# Substitutions in a minibinder directed at a bacterial HxlR-type helix-turn-helix protein

A single lysine, projecting from a helix of a bacterial HTH hxlR-type domain-containing protein, formed the focus of the site studied here. In the starting model, a 70-residue minibinder surrounded it with side chains from its first and third helices. All structures and effects on binding described below were computed rather than measured.

Target sequence: MAKQTTAKPSSTGGCPLLECLSVIGGAWGPSIIWNLSHGPMRFSELKSSITQVSPKVLTTRLKELEANGVVDRRVLDTSPPSVEYSLNEFGHRLVPAIEAIAKVGMDICAAREAEKETAA

Starting binder sequence: PKMSEKDLDDYLEAFRDMFPGLSPEDFREYAREFREEAKKRDFKSEDDQDRFFEEFVRRNPEDIERRMRQ

Computed backbone of the complex, before any changes:
Amino acid sequence: MAKQTTAKPSSTGGCPLLECLSVIGGAWGPSIIWNLSHGPMRFSELKSSITQVSPKVLTTRLKELEANGVVDRRVLDTSPPSVEYSLNEFGHRLVPAIEAIAKVGMDICAAREAEKETAA
Amino acid sequence: PKMSEKDLDDYLEAFRDMFPGLSPEDFREYAREFREEAKKRDFKSEDDQDRFFEEFVRRNPEDIERRMRQ
Repeated sequence: MAKQTTAKPSSTGGCPLLECLSVIGGAWGPSIIWNLSHGPMRFSELKSSITQVSPKVLTTRLKELEANGVVDRRVLDTSPPSVEYSLNEFGHRLVPAIEAIAKVGMDICAAREAEKETAA
Repeated sequence: PKMSEKDLDDYLEAFRDMFPGLSPEDFREYAREFREEAKKRDFKSEDDQDRFFEEFVRRNPEDIERRMRQ
């Protein structure tokens, strides 16, 4: 019998680091999680806070984060009704990791700015 | 090239979440209009699609807000 010829989309292969990166690694993923770490937000508030994100991309990423068990979408019984996105328990556990990455990123940016000043 | 069905769906889901107070009937009317207008043109880039969507939303702001308050 012929071996299965269809390739399954790449998974983490069981690696915990790759699992985490697959969850947060899409465009704007860390920015969305960071913004939601400060409390629930409406779609328009997220869009305004991440000023360069398109509404199409934001929808795609929110759907992916929801499917991965990181973000919850809730329709609130307000007048008029409102929709909020929030981090669930697993989503909040990602925040310290994102903070650590952001801190390293700031150090890298600062070092690059220092190099530009001395190279001039 | 024309906007894909996936892109249409994603933009309309964004619209729904931007205006969650719209009745299902009103949302369906805006969704139909958006799809019809998108079919009539080609888009050079995702930025072109984004501008089309933003213009669609901006064109109707008082009507959308009025319907949500009712």

That lysine, target K56, formed salt bridges with binder D7 and E46 and a hydrogen bond with binder Q49. Beside it, target P55 met binder Y11, A14 and F53. The binder's first helix continued past target K63 and F43 into a loop resting on target P81, S82 and V83. Each variant was made from, and compared with, the best design so far, termed the incumbent.

## M18H and E46W

With M18H and E46W, the modelled interface deteriorated sharply. Binder M18 had rested against target F43 and binder E46 had paired with target K56, whereas the variant could not be placed reliably. A more polar side chain beside the aromatic ring and a lost charge beside the lysine could each have contributed.

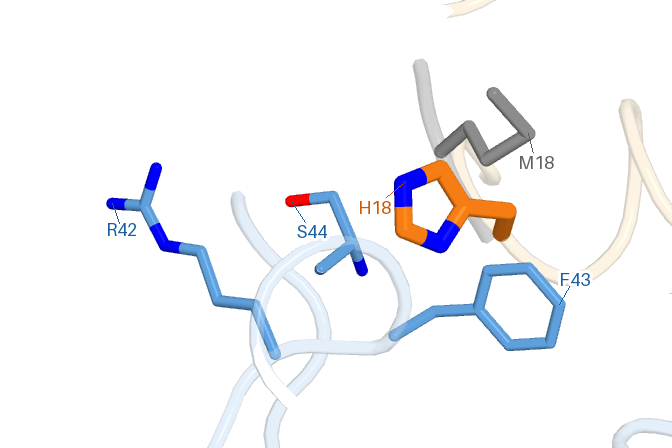
M18H near target R42, F43 and S44, with the old side chain in gray, the new one in orange and target residues in blue. Dashes in these pictures mark polar contacts in a single prediction; some don't hold up in repeat predictions, and the text doesn't count them.

## D10T and A14M

Predicted binding was much weaker after D10T and A14M. Binder D10 had formed hydrogen bonds with target T59 and T60 and a salt bridge with K63, while binder A14 sat against target F43 and P55. No dependable pose emerged, possibly because methionine overfilled the space occupied by alanine.

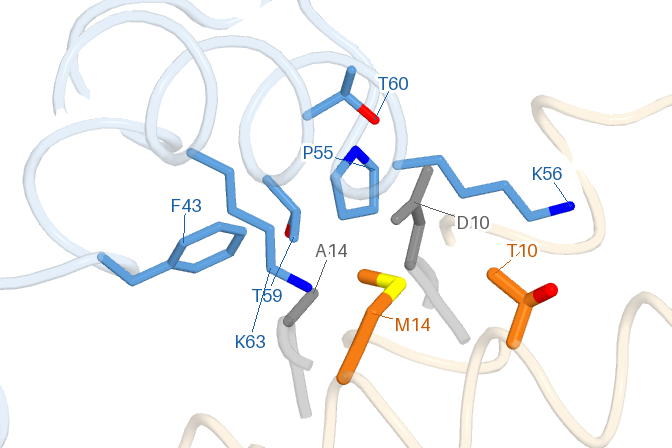
A14M and D10T with target F43, P55, K56, T59, T60 and K63.

## D10P and D17Q

Combining D10P with D17Q had a strongly negative predicted effect. Binder P10 touched only target K56, against which binder D7 no longer packed. Binder Q17 kept the hydrogen bond to target Y85 but lost the salt bridge to R73. Both the missing charge and proline's tendency to distort helices were plausible causes.

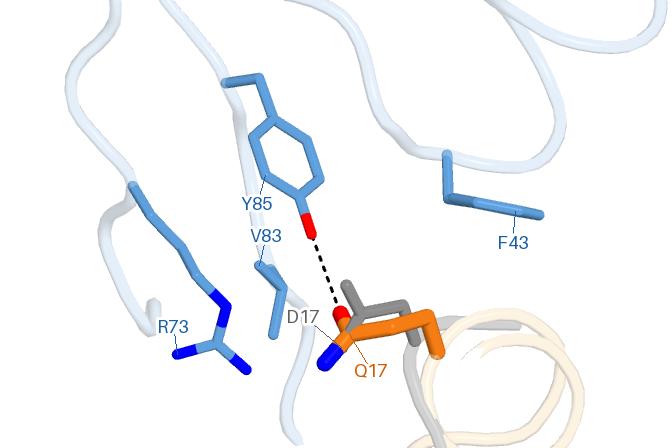
D17Q among target F43, R73, V83 and Y85.

## D10L

On its own, D10L improved the modelled interface, and this variant became the incumbent. Leucine retained contact with target K56 while giving up the aspartate's polar bonds to target T59, T60 and K63, so the contacts alone did not explain the gain. Leucine may have helped because it favors helices and costs less to remove from water.

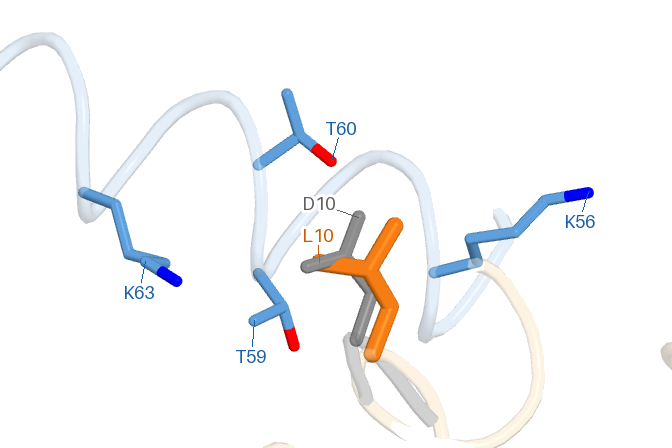
D10L facing target K56, T59, T60 and K63.

## D7Q

The substitution D7Q was predicted to diminish binding. Glutamine still lay against target K56, but its neutral amide could not replace the salt bridge. This suggested that the negative charge at binder position 7 mattered beyond simple contact.

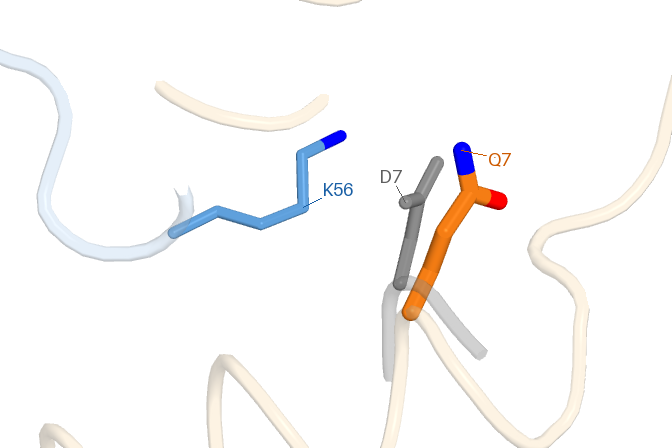
D7Q beside target K56.

## Q49R and D50N

Together, Q49R and D50N made predicted binding far weaker. Where binder Q49 had formed a hydrogen bond with target K56, arginine brought a positive charge close to the lysine. Binder N50 only grazed target S54 and P55, whereas aspartate had packed against S54. Repulsion was a likely factor, although the substitutions were not separated.

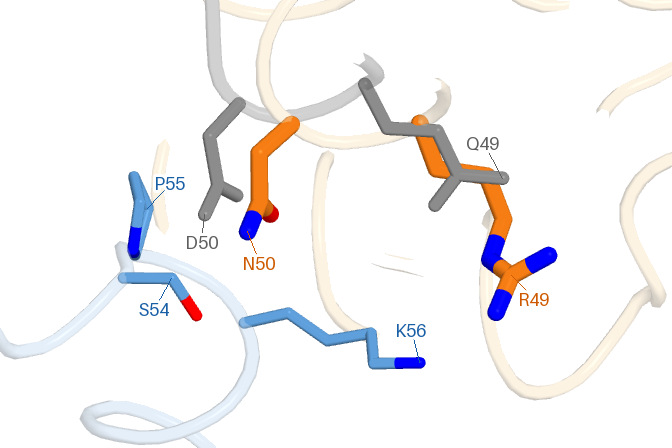
D50N and Q49R near target S54, P55 and K56.

## E13L and M18F

The pair E13L and M18F caused a large deterioration in the modelled interface, leaving the binder's placement uncertain. Leucine could not maintain the salt bridge from binder E13 to target K63. At binder position 18, a rigid ring may also have fitted against target F43 less readily than flexible methionine.

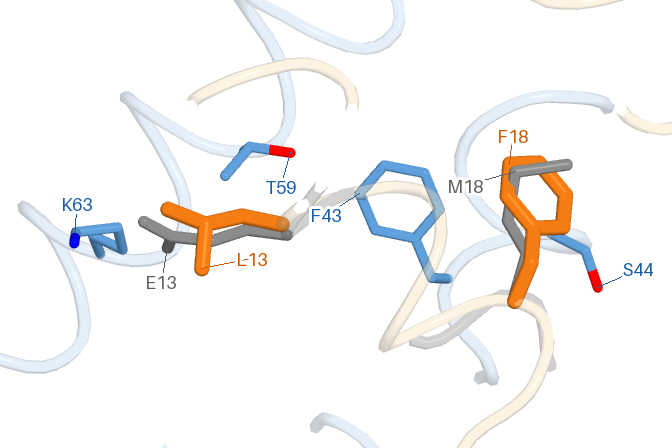
E13L and M18F with target F43, S44, T59 and K63.

## A14F, D17V and G21F

For A14F, D17V and G21F, the predicted effect was strongly negative, and no reliable arrangement of the complex was found. Bulky rings replaced binder A14, next to target F43 and P55, and binder G21, at the edge of target P80 and P81. Valine also lacked the carboxylate that had linked binder D17 to target R73 and Y85. Crowding, lost polar bonds or both may have been responsible.

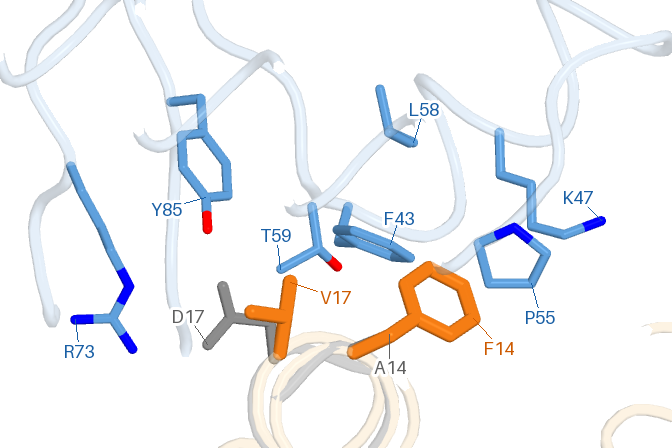
D17V and A14F, superimposed on the earlier design's pose, with target F43, K47, P55, L58, T59, R73 and Y85.

## E13G, P20V and Q49A

A variant carrying E13G, P20V and Q49A was predicted to diminish binding greatly. Binder V20 extended the loop's contacts to target V75, but binder G13 lost the salt bridge to target K63 and binder A49 lost the hydrogen bond to target K56. Packing also lapsed between binder A14 and target P55, and between binder D17 and target F43, perhaps because glycine loosened the first helix.

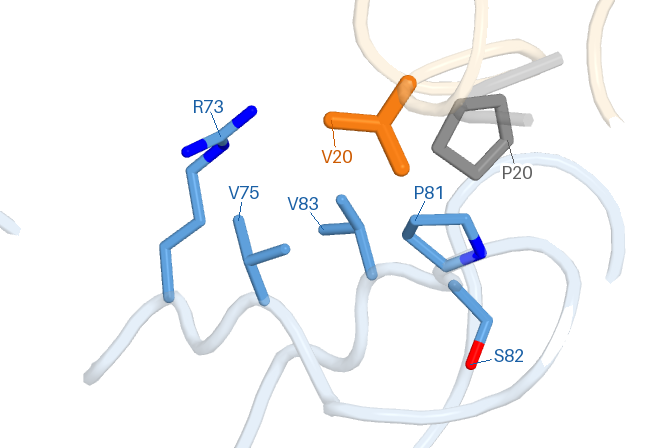
P20V with target R73, V75, P81, S82 and V83.

## L10D, P20A and E62D

Predicted binding was weaker with L10D, P20A and E62D. Binder D10 recovered its polar bonds to target T59, T60 and K63, while binder A20 kept target S82 but no longer reached P81 or V83. Binder position 62 made no persistent contact. Undoing D10L probably accounted for some of the decline, and reduced loop packing may have added to it.

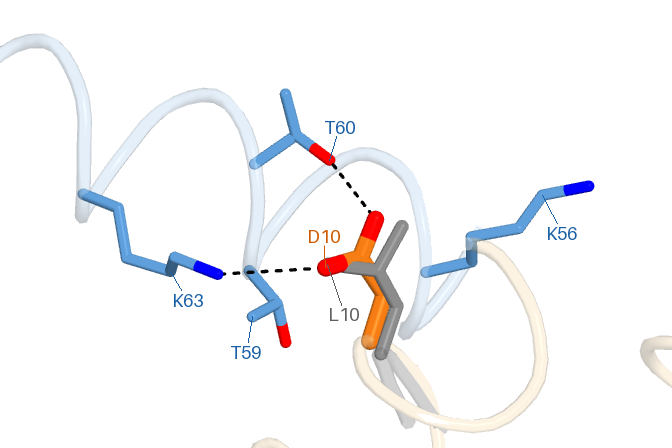
L10D opposite target K56, T59, T60 and K63.

## L10Y, E13D and E54L

The modelled interface deteriorated severely when L10Y, E13D and E54L were combined. In the incumbent, binder L10 touched target K56, and binder E13 and E54 formed salt bridges with target K63 and K47, respectively. Without a trustworthy pose for the variant, the tyrosine's bulk and the lost charge at position 54 remained only candidate explanations.

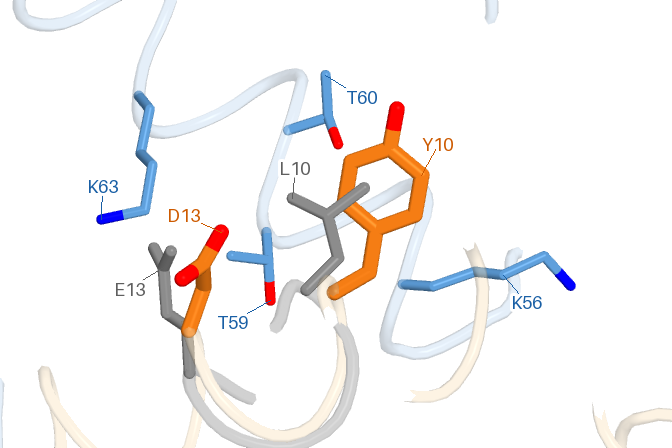
L10Y and E13D alongside target K56, T59, T60 and K63.

## E13D, F19H and E25K

Introducing E13D, F19H and E25K left predicted binding essentially unchanged, and the incumbent was retained. Binder D13 preserved both the packing and the salt bridge with target K63, while binder positions 19 and 25 had no lasting contact with the target before or after. Either acidic side chain therefore appeared adequate at position 13.

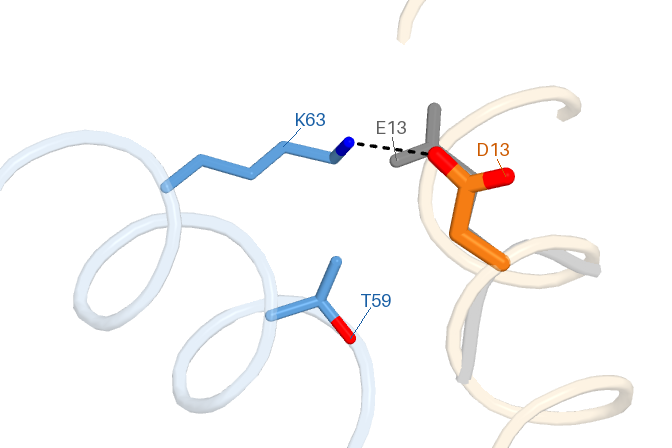
E13D next to target T59 and K63.

## P20F, D50T and E62D

The combination of P20F, D50T and E62D was predicted to boost binding, and all three were carried forward. Binder F20 covered target V75 as well as P81, S82 and V83. Binder T50 stayed against target S54, binder E46 gained packing with target K56, and binder D62 remained outside the interface. An aromatic ring plausibly suited the largely nonpolar valine and proline patch, though its contribution was not isolated.

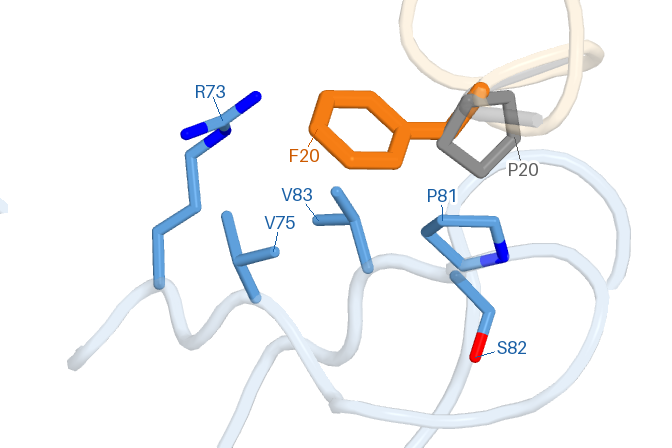
P20F with target R73, V75, P81, S82 and V83.

## D7Y and D17Y

The substitutions D7Y and D17Y had a large negative predicted effect. Binder D7 had paired with target K56, and binder D17 with target R73 while accepting a hydrogen bond from Y85. The variant had no well-defined pose, consistent with bulky, neutral rings being poor replacements for small acids facing positive charges.

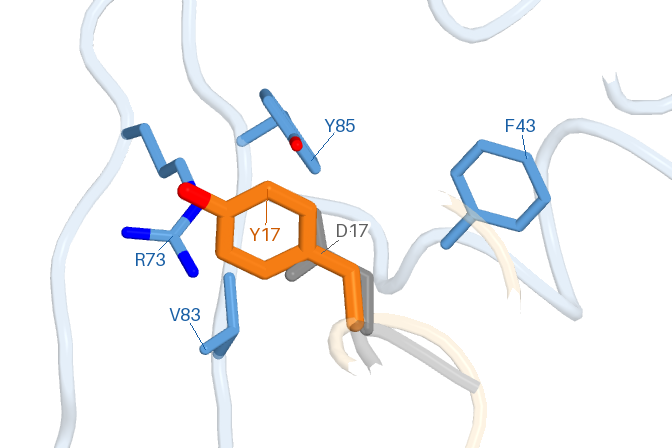
D17Y, overlaid on the earlier design's pose, with target F43, R73, V83 and Y85.

## E13D and Q49E

With E13D and Q49E, predicted binding was stronger, giving a new incumbent. Binder D13 maintained the salt bridge to target K63, and binder E49 turned a hydrogen bond with target K56 into a salt bridge. Binder E46 and T50 gained packing on target S54 and P55, respectively, while binder A14 lost its contact with P55. Since E13D had appeared in a neutral variant, the added charge beside K56 was the likelier source of the gain.

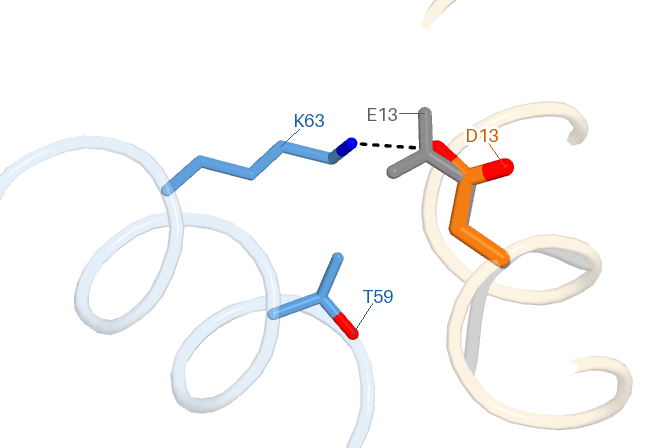
E13D shown with target T59 and K63.

## L10W and F20M

Pairing L10W with F20M was predicted to diminish binding markedly. By this stage binder L10 lay against target K56, T59 and K63, and binder F20 spanned target V75, P81, S82 and V83. The variant could not be positioned with confidence. Tryptophan may have been too large for the former site, or methionine a poorer cover for the latter.

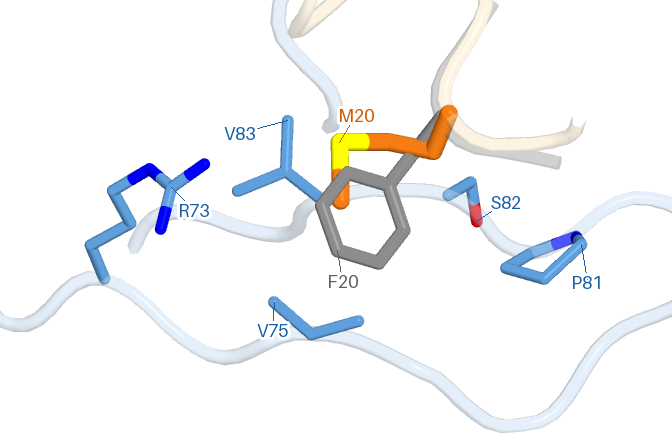
F20M near target R73, V75, P81, S82 and V83.

## E46V

The modelled interface deteriorated with E46V alone. Glutamate had packed against target S54 and K56, forming a hydrogen bond with the serine and a salt bridge with the lysine. Valine merely brushed them, suggesting that this position benefited from both reach and negative charge.

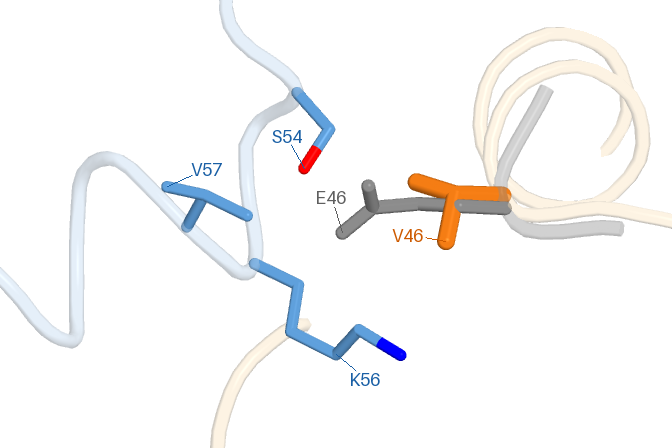
E46V beside target S54, K56 and V57.

## The resulting design and the preferences of the site

The best design overall was the incumbent established by E13D and Q49E, which also carried D10L, P20F, D50T and E62D. Its predicted binding was far stronger than that of the starting binder, and its interface was modelled with confidence.

Final binder sequence: PKMSEKDLDLYLDAFRDMFFGLSPEDFREYAREFREEAKKRDFKSEDDETRFFEEFVRRNPDDIERRMRQ

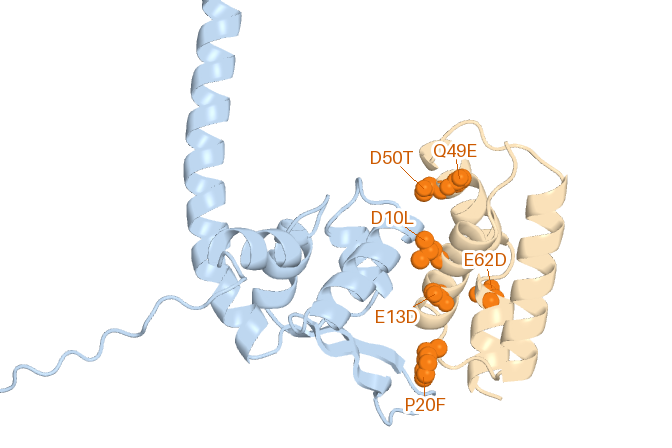
The whole final complex, with the target in pale blue, the binder in pale orange and side chains that differ from the start as orange spheres.

The predictions favored a binder that met the target's positive charges with acidic side chains. Binder D7, E46 and E49 converged on target K56, with single substitutions supporting the acids at positions 7 and 46 most directly. Binder position 13 accepted aspartate or glutamate opposite target K63, while binder D17 engaged target R73 and Y85, and binder E54 paired with target K47. Position 10 was the exception, where leucine was preferred to aspartate despite the latter's polar bonds.

Nonpolar contacts completed the modelled interface. Small A14 and flexible M18 of the binder lay against target F43, and binder Y11, T50 and F53 gathered around target P55. In the binder loop, F20 covered the patch around target V75 and V83, and G21 formed a backbone hydrogen bond with target P81.

The predictions disfavored removing the acids around target K56. On the less direct evidence of combined substitutions, they also argued against a positive charge beside that lysine, proline or glycine within the binder's first helix, large aromatic rings at position 10, bulk at position 14, replacement of M18 with a ring, and loss of charge at positions 13, 17 or 54.